# Nanobody edits at the strands and helices of a LAGLIDADG protein

The target is a protein from Chloroflexota annotated as containing a LAGLIDADG homing endonuclease domain, and the sequence shown may be one domain of it. The site spans a strand near its N-terminus, a strand hairpin near its C-terminus, and a neighbouring helical surface.

Target sequence: MQKVYLRNKPKQVAEYPSLANEKILHFSLQDSLPAGHTLVLNTTFGTLSYLSCENGMPRLVRQEQFTNTEMSVLMPLLEMFPYYCPYEVLYGSFYGDGKISEANTARGRERLEQAEIEGTWDQELRPIRCALSRTRLKIRAFGIDISSILATGYILLVSGQSIREEAMSR

Starting binder, a nanobody (VHH): QLQLVESGGGLVQAGGSLRLSCTASGSTEAMGWFRQGPGKEREFVALIKISVNVIYYVDSVKGRFTISRDNAKNTLYLQMNSLKSEDTAVYYCAAKPLGEPDLKAYWGKGTRVTVSS

Backbone model:
């Protein structure tokens, strides 16, 4: 039985630095990656690169291309890590062209609350779940999985060392 | 239509223990506990994803709460030890029925836990 510990309710999106205006983003995933390893996201081209650093030299281990739609769900998952990403944050980013902001999150919350009243909650989330499914298939190449948390949202799960071995075996 | 019935809430002194139960009317693929404290938004506590054998906990309950399930009885448990005043809340059971695509979770009516000093 695998046990996963989630941090308490995540900070509001506004409490994290906004990454929406930067073209190149770096993620260390809070020491979940081996020392000297990093993820680099090119937001202009939708390219995620896994880099290792050996003897002071960066080496490309893995790279994948993501569509704009896939980026719109991947960005909030990466930014929220190691916290889970609530549905309203994913919704706001998905319909906000990947922009993660308090305004987009508040708009997503309002839409999902209305969808619950109207009985259309599952329909409203279906495009986002489809995008998450496609993203999950690609991000697994990096030793990262996307897991649903009942009634809550989604979280990235990082396996640690498997990325290096999988990339070398390809 | 899945129905969930919680029990086991009550008043307990800080440092004490309680065990919550939640019985589902049918088979589930995930079950979990949420709580809503006074003046707070509902928050995740613990979840079992049955088909993949994974358990999630919120970090604040690490080492104090244990989630478990009796598959034969469709019953979820939450053993709460070393209770603190911050654990005071209405505890809700939530579940996703087995084999249903993309449905919103089903919820119980909740059971109140009050931790006194």
């Amino acid at each position: 039985m695998q046990k996963v510990y989630l941090r308490n309710k995540p900070k509001q999106v506004a409490e994290y630095p906004s990454l929406a205006n930067e073209k190149i983003l770096h993620f260390s995933l809070q020491d979940s990656l081996p020392a000297g390893h990093t993820l680099v996201l090119n937001t202009t081209f939708g390219t995620l690169s896994y880099l290792s650093c050996e003897n002071g030299m960066p080496r490309l281990v893995r790279q994948e291309q993501f569509t704009n739609t896939e980026m719109s769900v991947l960005m909030p998952l990466l930014e929220m890590f190691p916290y889970y990403c609530p549905y309203e944050v994913l919704y706001g980013s998905f319909y906000g062209d990947g922009k993660i902001s308090e305004a987009n999150t508040a708009r997503g919350r309002e839409r999902l609350e209305q969808a619950e009243i109207e009985g259309t909650w599952d329909q409203e989330l279906r495009p986002i779940r489809c995008a998450l499914s496609r993203t999950r298939l690609k991000i697994r190449a990096f030793g990262i999985d996307i897991s649903s948390i009942l009634a809550t949202g989604y979280i990235l799960l990082v396996s640690g060392q498997s990325i290096r071995e999988e990339a070398m075996s390809r | 239509q899945l129905q969930l019935v919680e029990s086991g809430g009550g008043l307990v002194q800080a440092g004490g223990s309680l065990r919550l139960s939640c019985t589902a009317s049918g088979s589930t693929e995930a079950m979990g506990w949420f709580r809503q404290g006074p003046g707070k938004e509902r928050e995740f506590v613990a979840l079992i994803k049955i088909s993949v054998n994974v358990i999630y906990y919120v970090d604040s309950v690490k080492g104090r709460f244990t989630i478990s399930r009796d598959n034969a009885k469709n019953t979820l448990y939450l053993q709460m030890n070393s209770l603190k005043s911050e654990d005071t809340a209405v505890y809700y059971c939530a579940a996703k029925p087995l084999g249903e695509p993309d449905l919103k979770a089903y919820w119980g009516k909740g059971t109140r836990v009050t931790v006194s000093s």

Residues are numbered sequentially along each chain, not by an antibody scheme. All structures and effects here come from computational prediction, so real binding may differ. Each variant is made from the running best and compared with it.

## The helical surface and the hairpin turn

The first variant is D102N, in the binder's CDR3 loop, where D102 lies against target R129 and forms a salt bridge with it. The predicted effect is neutral, and the starting design stays. N102 rests against target D122 instead, and the backbone of binder L103 gains a hydrogen bond to that aspartate. These contacts may offset the lost salt bridge.

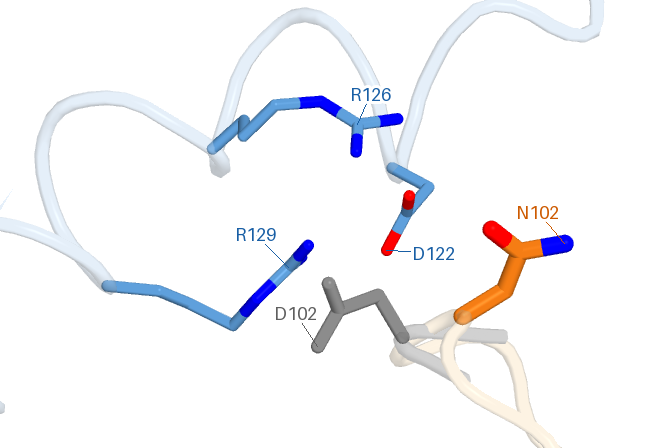
D102N beside target D122, R126 and R129, with the old side chain gray, the new one orange and target residues blue. Only one of the repeated predictions is pictured each time, with dashes for its possible hydrogen bonds; the discussion ignores those that don't recur across predictions.

A30S adds a hydroxyl to a binder alanine that only grazes target L150, in the hairpin turn. Here the predicted effect is positive, and A30S is carried forward. Serine makes the same marginal contact, so the contacts do not explain the gain.

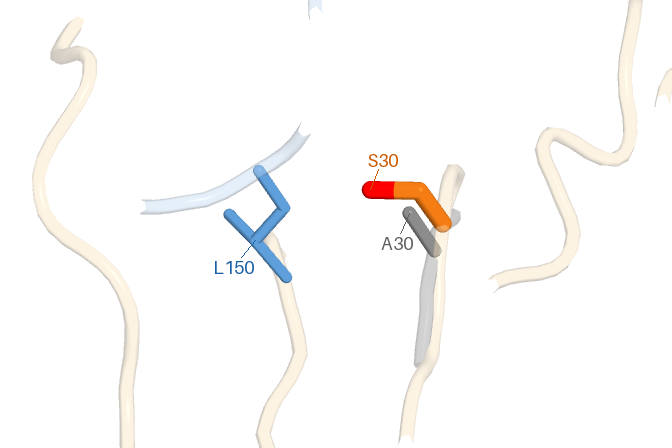
A30S next to target L150.

K104L replaces a binder lysine, now at the fringe of target D122, with a hydrophobic side chain. Its predicted effect is negative, so K104 stays. L104 settles against target Y87 and W121, but binder Y56 loses its packing with target I149 and I155. A new hydrophobic contact may come at the price of a poorer fit elsewhere.

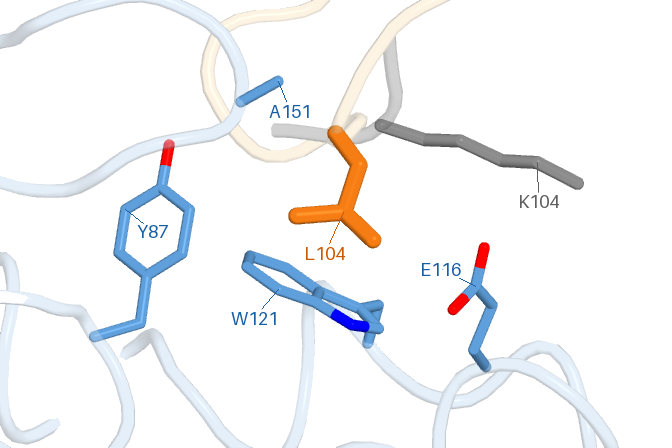
K104L with target Y87, E116, W121 and A151, the old binder superimposed on the new pose.

K96V changes another binder lysine, one that just brushes target L150. The edit has a negative predicted effect and is dropped. Valine does pack against L150, and binder D102 gains packing and a hydrogen bond with target S148. These added contacts leave the loss unexplained, though a β-branched residue might alter the shape of CDR3.

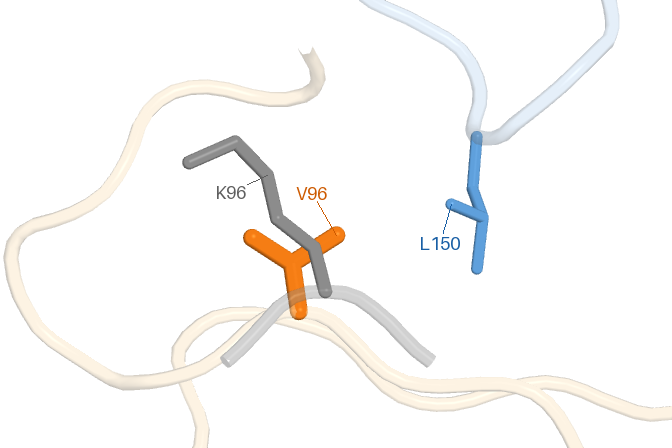
K96V next to target L150.

## The hairpin face and the N-terminal strand

S30W+Y56R changes two binder positions. S30 only skims target L150, whereas Y56 lies across target V4, L6, I149 and I155 and hydrogen bonds to S147. The predicted effect is strongly negative, and neither edit is kept. No reliable binding arrangement emerges, so new contacts cannot be assigned. Arginine may put a charge on a hydrophobic patch and tryptophan may crowd the turn, but their effects cannot be separated.

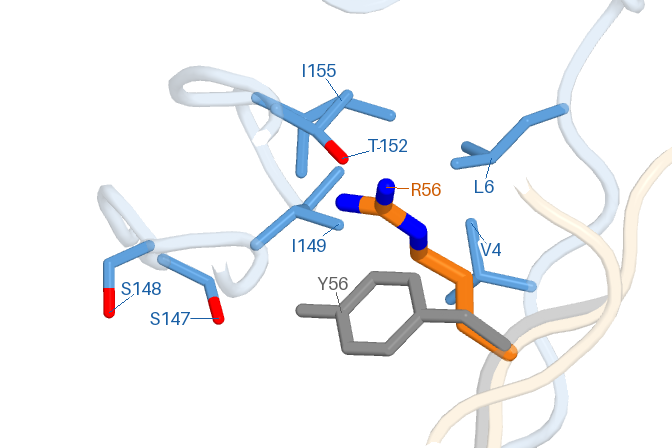
Y56R overlaid on the earlier pose, with target V4, L6, S147, I149 and I155.

In S30W+K49A, the same edit near target L150 accompanies the shortening of binder K49. That lysine hydrogen bonds to target S147 and S148, including the S148 backbone, and also rests against S148. This pair has a large negative predicted effect, leaving the running best unchanged. The binder again cannot be placed with confidence. Alanine cannot supply the lysine's hydrogen bonds, but the tryptophan common to both variants could also be responsible.

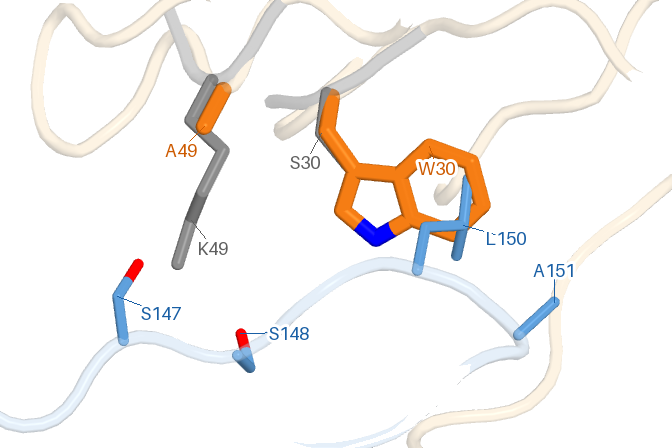
S30W+K49A overlaid on the earlier pose, with target S147, S148, L150 and A151.

S30M alone lengthens the binder side chain at the edge of target L150. The predicted effect is negligible, and serine remains. Methionine packs against L150 and binder L103 gains contact with target W121, while binder Y56 loses target I155. The position evidently has room for a longer, flexible side chain, with gains and losses that may cancel.

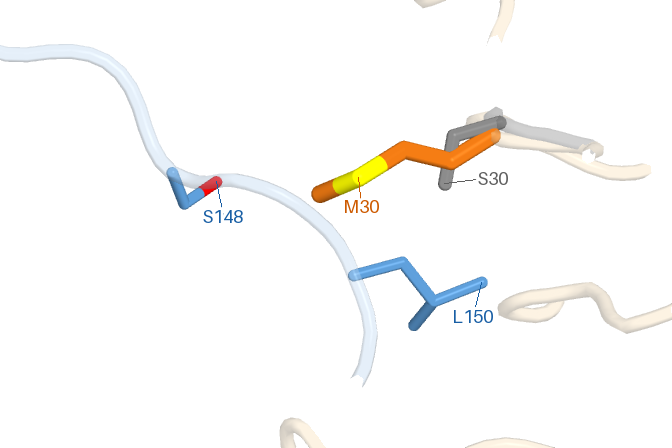
S30M beside target S148 and L150.

L47V+N53G trims two binder residues. L47 sits against target I149 and L150, while N53 touches target M1 and shares a backbone hydrogen bond with Q2. Together the edits have a positive predicted effect, and both join A30S in the running best.

V47 keeps L150 but loses I149 in this model, and G53 keeps the backbone bond while giving up M1. Binder Y57 gains packing with target K3, binder D102 gains a salt bridge with target R126, and binder A105 leaves L150. Smaller side chains, or glycine's backbone freedom, may let the binder settle differently, but neither edit can be credited alone.

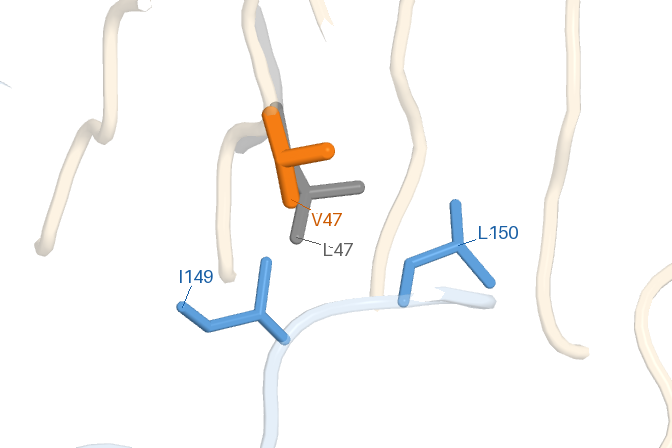
L47V against target I149 and L150.

## The charged helix and the neighbouring sheet

P101E puts an acid where the binder's proline lightly touches target R129. With a neutral predicted effect, it is not retained. E101 hydrogen bonds to R129 through its backbone, but no salt bridge appears. Opposite charges placed near each other do not necessarily pair, which may be why little changes.

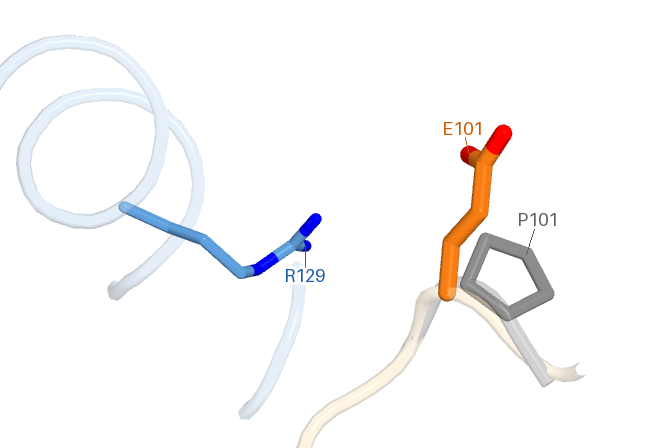
P101E near target R129.

S30F+Y56V adds a ring at binder S30, on the margin of target L150, and removes the ring of binder Y56, which contacts target V4, L6, S147, I149 and I155. The predicted effect is sharply negative, and the pair is discarded. The modelled complex is too uncertain for its contacts to be read. Valine lacks tyrosine's reach and hydroxyl, and phenylalanine may be too rigid and bulky beside the turn. Either could account for the result.

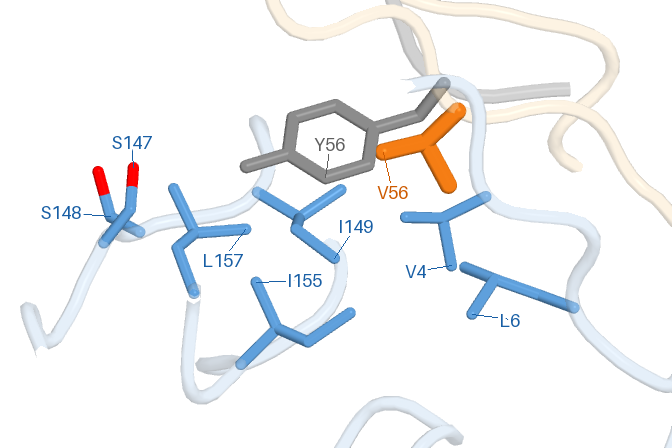
Y56V with target V4, L6, S147, I149 and I155.

D102S removes a binder charge from mixed surroundings. In the running best, D102 forms salt bridges with target R126 and R129 but also presses against the like-charged D122. The predicted effect is positive, and D102S is carried forward.

Serine gives up the salt bridges and hydrogen bonds to D122, while binder L103 gains packing with target Y154. Relief of repulsion is probably only part of the reason, since uncharged asparagine brought no gain in the starting design. A short side chain that can donate a hydrogen bond may suit this spot particularly well.

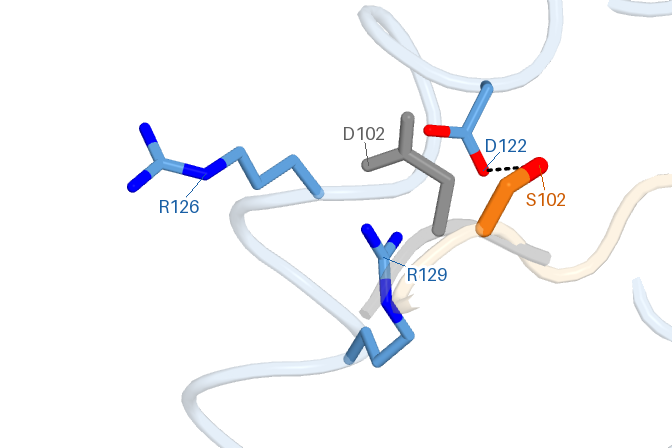
D102S among target D122, R126 and R129.

V47W+S102W introduces two tryptophans. In the running best, binder V47 contacts both I149 and L150 of the target, and binder S102 hydrogen bonds to target D122. A strongly negative predicted effect follows, so valine and serine stay. The prediction offers no trustworthy placement of the binder. Crowding at either position is plausible, as is loss of the serine's hydrogen bond.

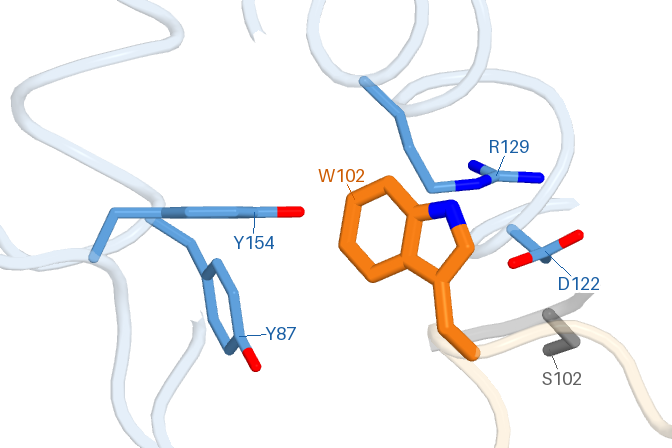
S102W overlaid on the earlier pose, with target Y87, D122, R129 and Y154.

S102G+L103D alters adjacent CDR3 residues. S102 bonds to target D122, as does the backbone of L103, whose side chain nestles among target W121, L125, R129 and Y154. Overall the predicted effect is neutral, and the running best stands.

G102 makes only glancing contact with D122 and R129. D103 loses L125 but keeps the other contacts, adding a salt bridge to R129 and a hydrogen bond to Y154 while bringing its negative charge close to D122. Binder A94 also gains contact with target L150, and the backbone of binder K104 bonds to D122. The new interactions may balance the repulsion and the lost contacts.

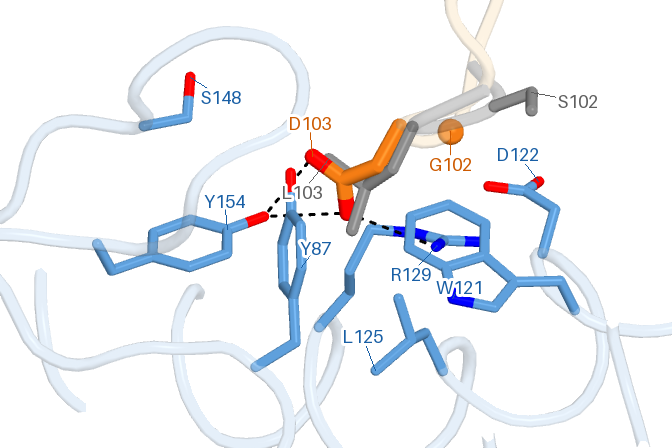
S102G+L103D with target W121, D122, L125, R129 and Y154.

Y56K changes only the binder tyrosine that covers target V4, L6, I149 and I155 and bonds to S147. Its predicted effect is large and negative, so Y56 is retained. Lysine still touches L6, bonds to S147 and adds a bond to the target S148 backbone, but loses V4, I149 and I155. Elsewhere, binder I48 gains target M1 and binder L103 loses target W121.

This single edit isolates position 56. It suggests that hydrogen bonds cannot replace a broad ring over this hydrophobic patch, a reading that also fits the paired variants containing arginine or valine here.

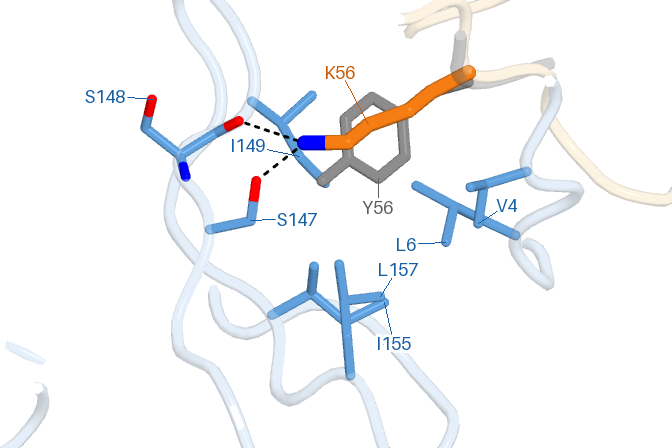
Y56K with target V4, L6, S147, S148, I149 and I155.

## The rim of the site

P101E is now tried with serine as its neighbour, and here the backbone of binder P101 already hydrogen bonds to target R129. Once more the predicted effect is neutral, and proline stays. Glutamate preserves the same backbone bond, so its side chain appears to add little in either setting.

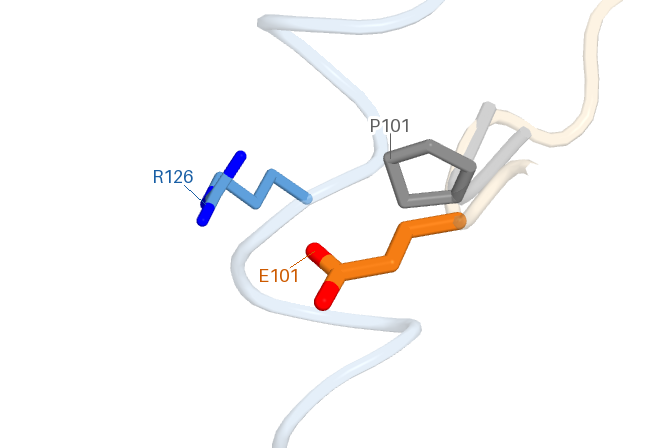
P101E near target R126.

S30Y+V54Y places tyrosines at binder S30, which scarcely reaches target L150, and binder V54, which lies against target Q2. The predicted effect is strongly negative, and neither edit is adopted. Y30 packs against target S148 and L150 and bonds to the S148 backbone, while Y54 keeps Q2 and adds target L157. However, binder K49 loses its hydrogen bonds to S147 and S148. Y30 may displace the lysine from its partners, although a cost from V54Y cannot be excluded.

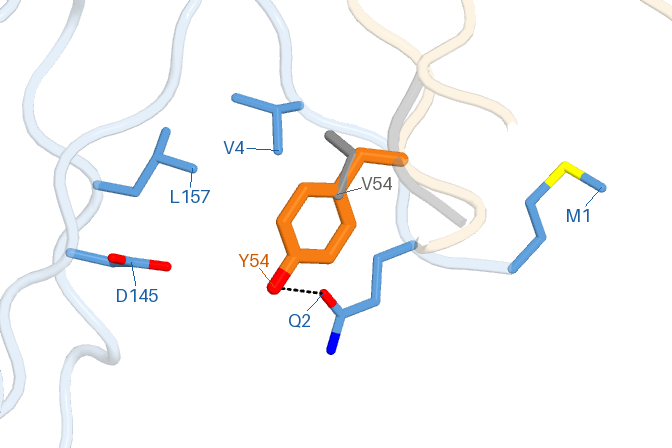
V54Y with target M1, Q2, V4, D145 and L157.

## The whole interface

The overall best design is A30S+L47V+N53G+D102S. Relative to the start, the predicted effect is strongly positive, and the interface is modelled with moderate confidence.

Final sequence: QLQLVESGGGLVQAGGSLRLSCTASGSTESMGWFRQGPGKEREFVAVIKISVGVIYYVDSVKGRFTISRDNAKNTLYLQMNSLKSEDTAVYYCAAKPLGEPSLKAYWGKGTRVTVSS

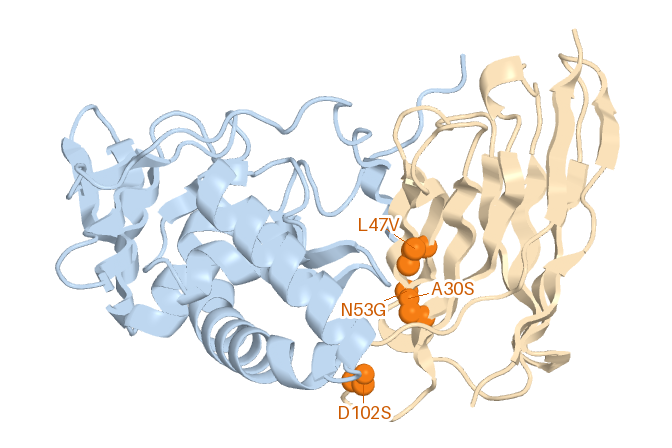
The final complex, with the target pale blue, the binder pale orange and side chains that differ from the start as orange spheres.

The predictions favor a binder that pairs its backbone with the target's N-terminal strand, using G53, I55, Y57 and D59 against target Q2, V4 and L6. Beside that pairing, they favor tyrosine at binder position 56 to cover the hydrophobic patch and bond to target S147. Binder K49 supplies a long hydrogen bond donor for target S147 and S148, though it is never edited alone. Hydrophobic binder residues F34, F44, V47 and W107 surround target I149, L150 and A151.

At the helix, the favored combination is a small, uncharged serine at binder position 102, facing target D122, with leucine at 103 against target W121, L125 and Y154. A glycine and aspartate pair does about as well. At binder position 30, serine is favored over alanine and methionine is tolerated.

The predictions argue against replacing binder Y56 and against the hydrophobic edits K96V and K104L. Aromatic residues at binder position 30 and tryptophans at 47 and 102 also look best avoided, although that evidence comes only from paired edits.